# A nanobody interface on a CinA family protein

## The starting pose

The target was a CinA family protein from Opitutae; the sequence used may be a single domain of it. The binder was a nanobody of 116 residues. Every structure and every outcome described here was computed; none was measured at the bench.

Target sequence: MNIARAEQLKKLLAKKPRLKLAAAESLTGGNVQALITSVSGASDYFVGGVTAYTLDEKVRQLGVTRRHAKAVNCVSQQVAVEMAMGACQMFGADLAVATTGYAEPSAKHRIKHPMAWWALVHMQRGGKVAAVSGTVELLGASRLEAQQKIAESVVGMLVAYLESLGAAK

Starting nanobody sequence: QVQLVESGGGLVQPGGRLRLSCAASGFPFFLAKVQWYRQSPGTERELVAAIGPVLGFTDYGDSVKGRFTISRDNAKTTVYLEMNSLKPEDTATYYCSAFWRRRNYWGRGTQVTVSS

Folding the sequences together gives this model.
């Protein structure tokens, strides 16, 4: 995995207000967390993460809405956002990222290429919550390659989000 | 301490309407997913509706879709359930629930009775 994004993240999170970061993963299997923690001093801003790999554990650990998640095989914008919210609550974090999707093609679910929904949730002051989400799709990636590249993409989106906060000043 | 207090239940004729309220305190309610469940004697609790704090995600049970509307007012820390076109089958105790830090919290419930 390319750690350049994790180094950028460290620099951005060292700035005030010194946001605390958490992660909730499904398909990426811990690769987002591994990338975030690959740089020295990550404990200054990364408080923890969880891999919730089944519907039952997404519901139980993260408060994902079972009825919706079952209908979409846990892969949607809503599931990703709920997972990120759950991580913020579980770890007391200001900021969380989440991933849910397919690390490889699935004929059963008509998925031709590895893909994920990702979400970023920011618990702002005054009870405001911001959310950013999207998809990433990988052509021709193996399972392990997909897990790693999606993690890199998600950390890249986290970096871009934090940069956008500074640019709006 | 977490508190969820339902109100607005009562007796109503078929085809009528009611508005339930769930007032919350003791946690950042506006950041939590909130759900309405209902239960009749001798049955399991059934999901009626859910609303998230972010992007306004809502979800509805099949039996109430199109008739019930969930909404939230973060300034009042209150979630509402607008119930229209009520049927005798909607008779139940309605519970408000919130998920916070890996736990589900429940209100005491409010009775809705749909009868002639």
């Amino acid at each position: 995995m390319n750690i350049a994004r994790a180094e950028q993240l460290k620099k951005l999170l060292a700035k005030k207000p010194r946001l605390k970061l958490a992660a909730a993963e499904s398909l990426t299997g811990g690769n987002v967390q591994a990338l975030i923690t690959s740089v020295s001093g990550a404990s200054d801003y990364f408080v923890g993460g969880v891999t919730a790999y089944t519907l039952d554990e997404k519901v139980r650990q993260l408060g994902v809405t079972r009825r919706h998640a079952k209908a979409v095989n846990c892969v949607s914008q809503q599931v990703a956002v709920e997972m990120a919210m759950g991580a913020c609550q579980m770890f007391g974090a200001d900021l969380a990222v989440a991933t849910t999707g397919y690390a490889e093609p699935s004929a059963k679910h008509r998925i031709k290429h590895p893909m994920a929904w990702w979400a970023l949730v920011h618990m702002q002051r005054g009870g405001k919550v911001a959310a950013v989400s999207g998809t990433v799709e990988l052509l021709g990636a193996s399972r392990l390659e997909a897990q790693q590249k999606i993690a890199e993409s998600v950390v890249g989106m986290l970096v871009a989000y934090l940069e956008s906060l500074g640019a709006a000043k | 301490q977490v508190q969820l207090v339902e109100s607005g239940g009562g007796l109503v004729q078929p085809g009528g309407r009611l508005r339930l309220s769930c007032a919350a305190s003791g946690f950042p309610f506006f950041l939590a997913k909130v759900q309405w469940y209902r239960q009749s004697p001798g049955t399991e609790r059934e999901l009626v509706a859910a609303i998230g704090p972010v992007l306004g995600f809502t979800d509805y049970g099949d039996s109430v879709k199109g008739r019930f509307t969930i909404s939230r007012d973060n300034a009042k820390t209150t979630v509402y359930l607008e119930m229209n076109s009520l049927k005798p089958e909607d008779t139940a105790t309605y519970y408000c629930s919130a998920f916070w830090r890996r736990r589900n919290y429940w209100g005491r419930g409010t009775q809705v009775t749909v009868s002639s």

Residues are numbered sequentially along each chain, not by an antibody scheme. In the starting model, all three CDRs of the nanobody met a surface built from target helices, a strand region and short loops. From CDR1, F30 lay against the target's G127, L31 touched M85 and M123, and K33 hydrogen-bonded to the backbone of G63. From CDR2, P53 and V54 met M85, F57 sat over Q77, Q78 and V81, and D59 hydrogen-bonded to the backbone of H68. In CDR3, F99 covered the target's L62 and G63, W100 and R101 engaged Q89, and R102 reached Q61 and M90. The framework contributed D62, in a salt bridge with the target's R67. Each mutant below was compared with the reference, meaning the best design up to that point.

## CDR1 at the strand, and the CDR2 aromatic

The first mutant carried F30Y, in CDR1 of the nanobody. It was superior by the score and became the reference. F30 had touched only the target's G127; Y30 kept that contact and added V129. Tyrosine retains the aromatic ring and adds a polar hydroxyl, and that combination may suit this position better than a purely hydrophobic ring.

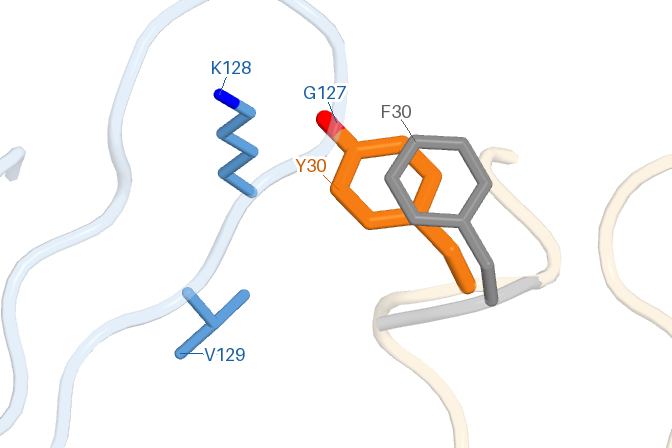
The F30Y mutation near target residues G127, K128 and V129, with the old side chain in gray, the new one in orange and the target in blue. The close-ups each come from a single predicted structure, whose polar contacts are dashed; the description keeps to bonds found in a majority of the models.

The next mutant joined Y30L + F57Y, one mutation in CDR1 and one in CDR2. The pair is predicted to destabilize the complex severely, and the reference stood. Before the change, Y30 touched the target's G127 and V129, while F57 covered Q77, Q78 and V81. Afterwards the model gave no placement reliable enough to read contacts from. One mutation removed an aromatic ring and the other added a hydroxyl to one, but the result cannot be divided between them.

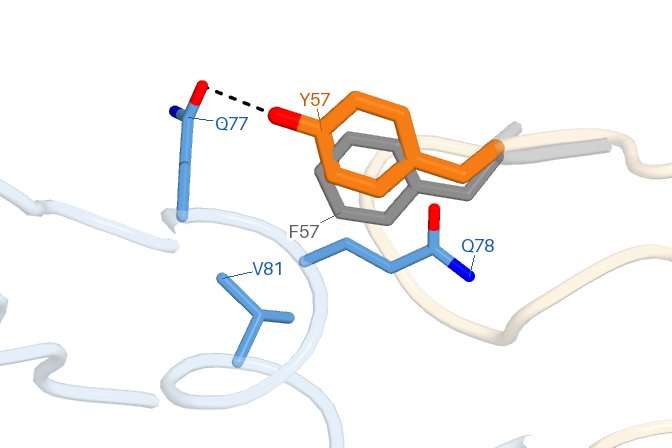
The F57Y mutation near target residues Q77, Q78 and V81.

## The CDR3 arginines and phenylalanine

R101N changed an arginine in CDR3. The mutant came out far behind in the prediction and was not carried forward. In the reference, R101 lay against the target's Q89 and hydrogen-bonded with it twice, once through its own backbone and once from its side chain to the backbone of Q89. No dependable pose was returned for N101. Asparagine is shorter and uncharged, so a likely reason is that it cannot replace the reach of arginine.

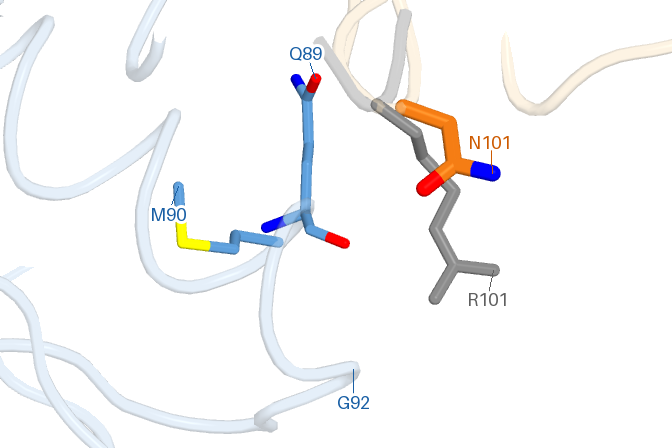
The R101N mutation near target residues Q89, M90 and G92.

Y30S + F99S placed serine at one position in CDR1 and one in CDR3. Together they are expected to hurt badly, and the reference was unchanged. Y30 had been in contact with the target's G127 and V129, and F99 with L62 and G63. The mutant's contacts could not be read with any confidence. Both mutations exchanged a large aromatic side chain for a small polar one, which plausibly cost hydrophobic cover, though the share of each is unknown.

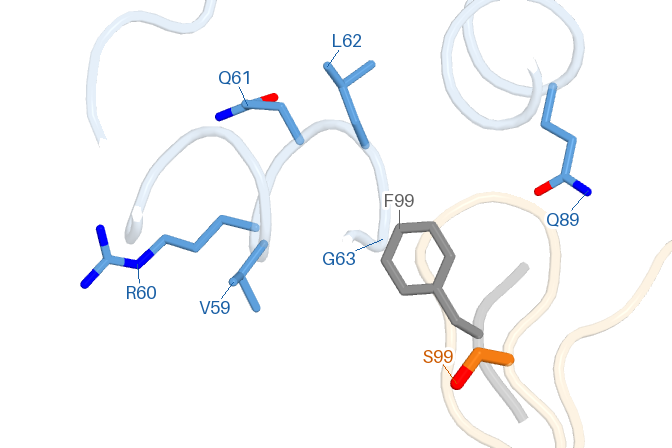
The F99S mutation near target residues V59, R60, Q61, L62, G63 and Q89.

R102K kept a positive charge at the neighbouring CDR3 position. Even so, the modelled interaction became much weaker, and R102 was retained. That arginine hydrogen-bonded to the target's Q61 and lay against both Q61 and M90; with lysine, the model was too uncertain to show what survived. Since the charge was conserved, the inference is that the larger, more richly hydrogen-bonding end of arginine matters here.

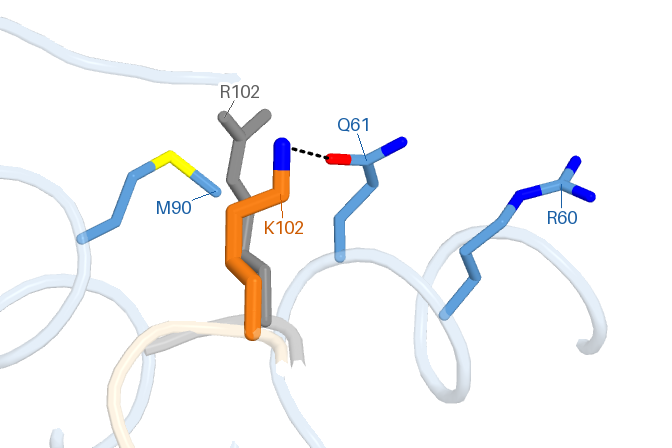
The R102K mutation near target residues R60, Q61 and M90.

## CDR1 over the helix, and the CDR2 aspartate

L31M exchanged one hydrophobic CDR1 residue for another. The mutant came out ahead in the prediction and became the reference, now carrying Y30 and M31. L31 had touched the target's M85 and M123; M31 kept M123, gave up M85 and gained C88 and Q89. The backbone hydrogen bond from position 31 to Q89 persisted. Elsewhere, D59 gained a hydrogen bond to the target's Q78, although it also came near the like-charged E82, and the side chain of R101 gained a hydrogen bond to the backbone of M90. The longer, unbranched methionine probably fits this surface better.

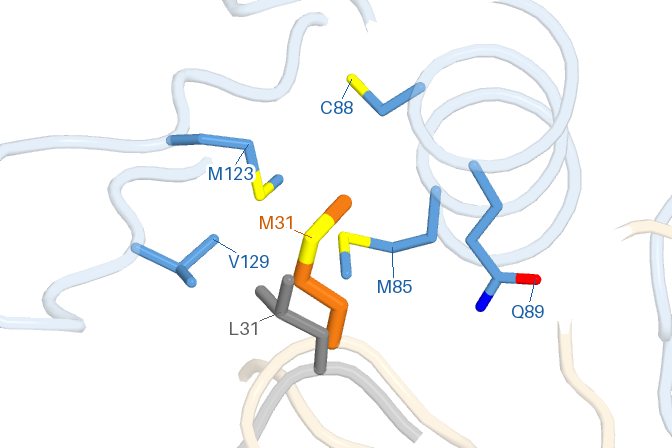
The L31M mutation near target residues M85, C88, Q89, M123 and V129.

D59I replaced the CDR2 aspartate with a hydrophobic residue. The mutant was inferior by the score, so D59 stayed. In the reference, D59 touched the target's T65, hydrogen-bonded to Q78 and sat close to E82. I59 leaned on H68 instead. Two hydrogen bonds to the target also vanished elsewhere: one from the backbone of Y60 to R67, the other from R101 to the backbone of M90. Isoleucine's side chain cannot hydrogen-bond, and losing the link to Q78 probably outweighed any relief from the nearby like charge.

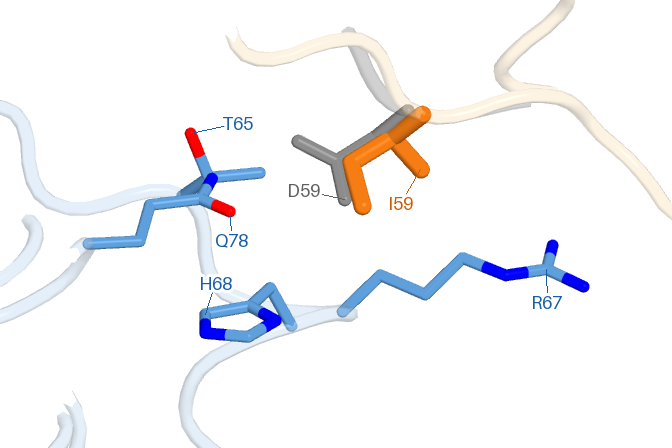
The D59I mutation near target residues T65, R67, H68 and Q78.

D59Y + F99M altered the same aspartate together with the CDR3 phenylalanine. This mutant is predicted to destabilize the complex strongly and was dropped. D59 had the contacts just described, and F99 covered the target's L62, G63 and Q89. No trustworthy arrangement emerged for either new side chain. One change put a bulky ring in place of a small acid, and the other took an aromatic ring away; this mutant alone does not show which mattered more.

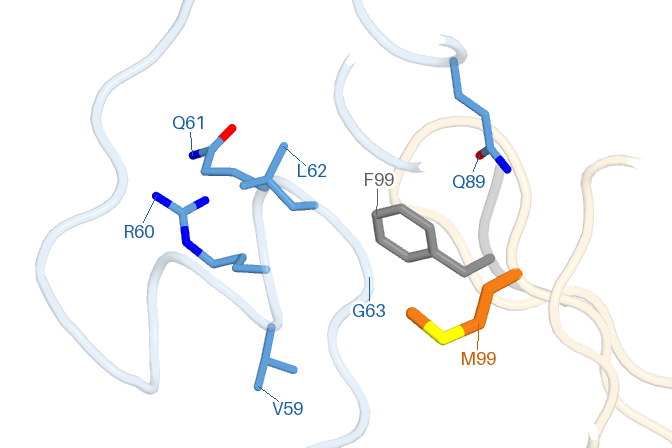
The F99M mutation near target residues V59, R60, Q61, L62, G63 and Q89.

## CDR3 and CDR1 around the helix end

R101S returned to the CDR3 arginine with a still smaller residue. The modelled interaction got weaker, and the reference kept R101. S101 preserved the backbone hydrogen bond to the target's Q89 but lost the side chain's contact with Q89 and its hydrogen bonds to the backbones of Q89 and M90. M31 also lost its contact with Q89. As with asparagine, the short side chain probably could not span the distance. The contacts do not explain why serine was less damaging than asparagine.

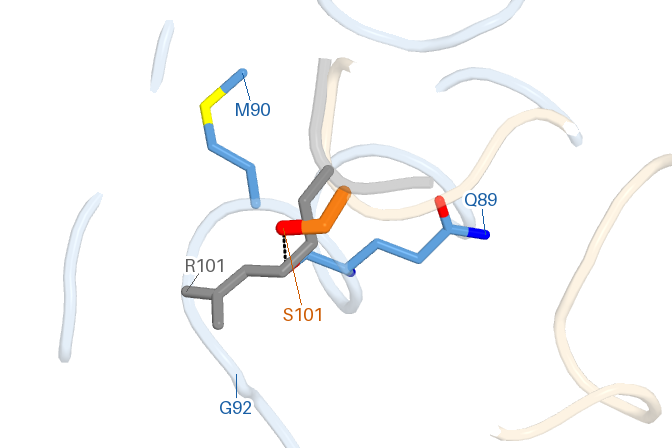
The R101S mutation near target residues Q89, M90 and G92.

K33F + F99R put an aromatic residue in CDR1 where a charge had been, and a charge in CDR3 where an aromatic had been. The pair was far inferior by the score and was not kept. K33 had hydrogen-bonded to the target's T65 and to the backbone of G63, while F99 rested on L62, G63 and Q89. The mutant's pose was too unsure to interpret. Phenylalanine's side chain cannot replace lysine's hydrogen bonds, and arginine is a poor match for a hydrophobic neighbour such as L62, but the two effects remain entangled.

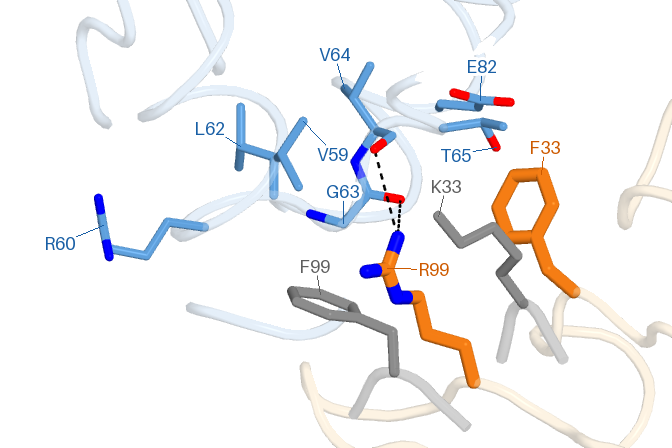
The K33F and F99R mutations near target residues V59, R60, L62, G63, V64, T65 and E82.

Y30H tried a different ring in CDR1. The prediction was essentially level with the reference, and Y30 was retained. H30 still touched the target's G127 but no longer V129, and R101 lost its hydrogen bond to the backbone of M90. Histidine, like tyrosine, is both aromatic and polar, which may be why the score hardly moved despite the lost contacts.

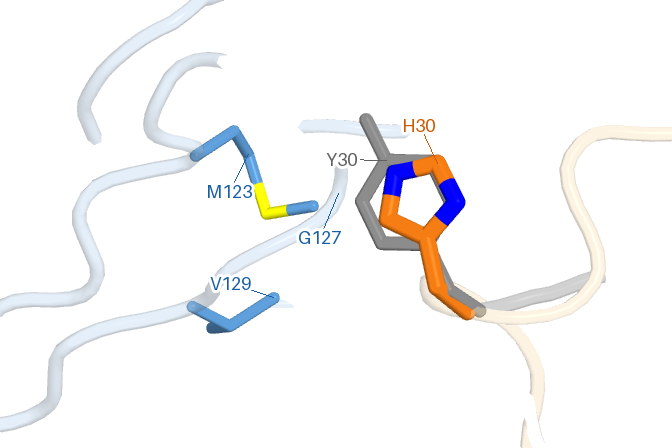
The Y30H mutation near target residues M123, G127 and V129.

## CDR2 on the helix, and the CDR3 tryptophan

F57E replaced the CDR2 phenylalanine with an acid. The mutation is expected to hurt, and F57 stayed. F57 had covered the target's Q77, Q78 and V81; E57 touched only Q78 and came close to the like-charged E82. Around it, L55 moved from A131 to Q77 and V81, M31 gained M85, and D59 lost its contacts with T65 and Q78. The likeliest reason is that a negative charge took the place of a hydrophobic ring beside another negative charge.

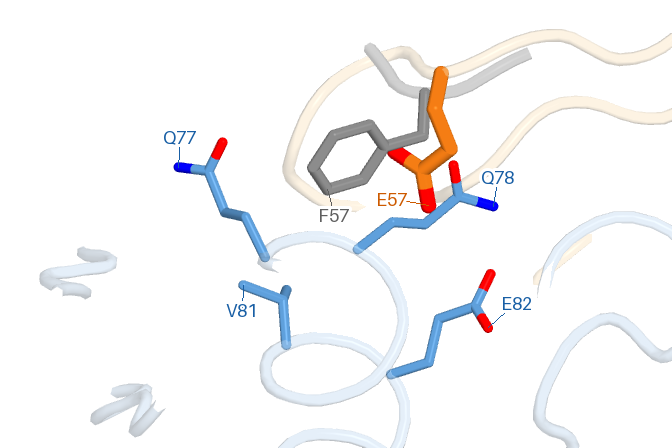
The F57E mutation near target residues Q77, Q78, V81 and E82.

W100N changed the CDR3 tryptophan. The mutant came out behind in the prediction, leaving the reference as it was. W100 had lain against the target's Q89, whereas N100 made only marginal contact with it. D59 lost its hydrogen bond to Q78 as well as its proximity to E82, and R101 lost its bond to the backbone of M90. Asparagine is much smaller and not aromatic, so lost surface cover is a reasonable inference.

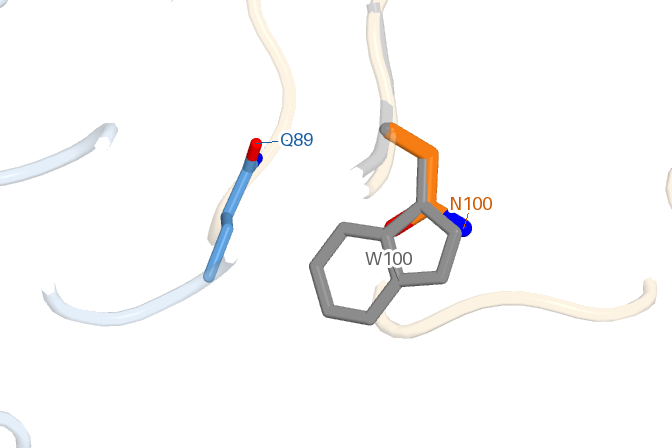
The W100N mutation near target residue Q89.

V34L + V54A combined two hydrophobic exchanges, one in CDR1 and one in CDR2. The mutant is predicted to stabilize the complex, and both mutations entered the reference. Position 34 had no steady contact with the target before or after. V54 had touched the target's V81, M85 and V129, while A54 kept only M85. The contacts therefore do not explain the gain, and neither mutation can be credited alone.

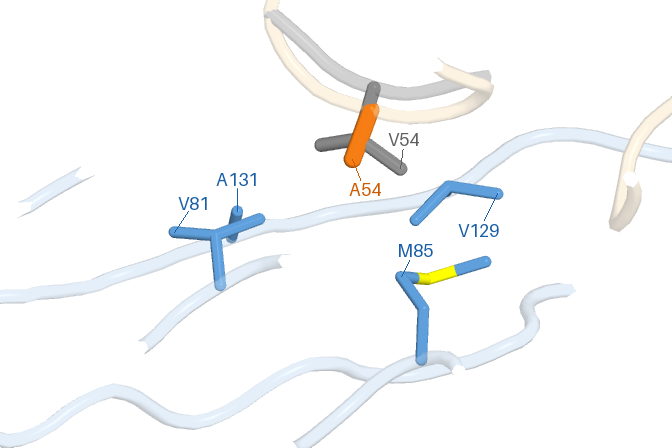
The V54A mutation near target residues V81, M85, V129 and A131.

## CDR1 and CDR2 on the helical face

M31S + F57T shortened one side chain in CDR1 and one in CDR2. The modelled interaction became far weaker, and the reference held. S31 kept the backbone hydrogen bond to the target's Q89 but lost the side-chain contacts with C88, Q89 and M123. T57 retained Q78 and lost Q77 and V81. L55 shifted from A131 to Q77 and V81, and D59 lost its hydrogen bond to Q78. Two smaller, more polar side chains probably left hydrophobic surface uncovered, in proportions that cannot be separated.

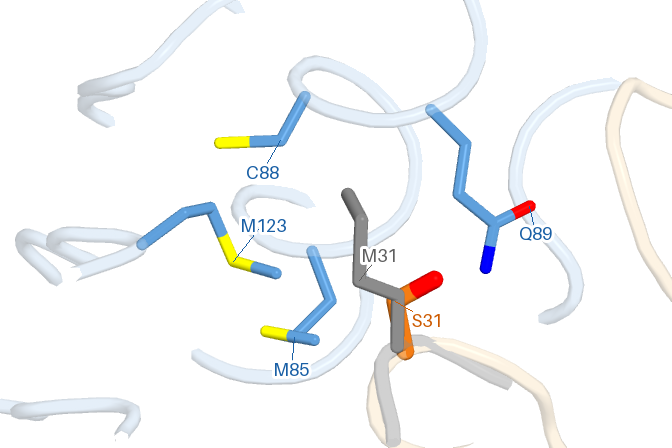
The M31S mutation near target residues M85, C88, Q89 and M123.

D59Y was then examined by itself. It was far inferior by the score, so the aspartate remained. Y59 touched the target's T65 and R67, but the hydrogen bond to Q78 was gone, and so was the salt bridge between the binder's D62 and R67. As with isoleucine, the missing link to Q78 offers a plausible reason. Tyrosine at this position was thus costly without any change at F99.

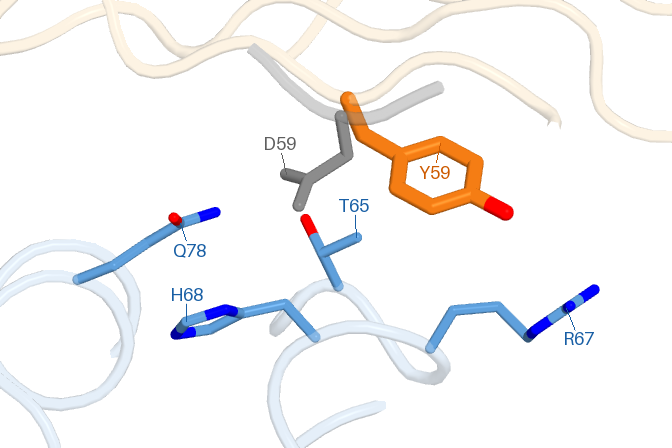
The D59Y mutation near target residues T65, R67, H68 and Q78.

## The assembled interface

The best design overall carried F30Y + L31M + V34L + V54A. It is predicted to be far superior to the starting nanobody, with a confidently modelled interface.

Final nanobody sequence: QVQLVESGGGLVQPGGRLRLSCAASGFPFYMAKLQWYRQSPGTERELVAAIGPALGFTDYGDSVKGRFTISRDNAKTTVYLEMNSLKPEDTATYYCSAFWRRRNYWGRGTQVTVSS

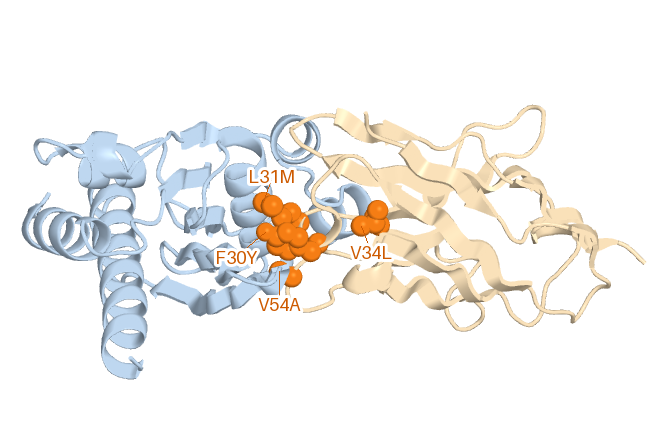
The whole final complex, with the target in pale blue, the binder in pale orange and the side chains that differ from the start as orange spheres.

## What this target wants from a binder

The predictions favor a CDR3 that holds the target's Q89 and its surroundings with large side chains. W100 supplies aromatic cover, R101 needs its length and hydrogen bonds, and R102 is not replaceable by lysine even though the charge is the same. Asparagine at 100, and asparagine or serine at 101, are best avoided.

In CDR1, they favor a ring with polar character at position 30, where tyrosine surpassed phenylalanine and histidine matched tyrosine. At 31, methionine is preferred to leucine. Leucine and serine at 30, and serine at 31, appeared only in failing pairs, so their own cost is uncertain.

In CDR2, a hydrophobic aromatic at 57 is favored over glutamate, which sits badly near the target's E82; tyrosine and threonine there were never isolated. Aspartate at 59 is favored over isoleucine and tyrosine despite its own proximity to E82, so nearby like charge is a warning and not a veto.

Some lessons stay open. K33 and F99 make sensible contacts, but were changed only alongside other mutations. The joint benefit of L34 and A54 is unexplained, and a reminder that more contacts need not mean a better prediction.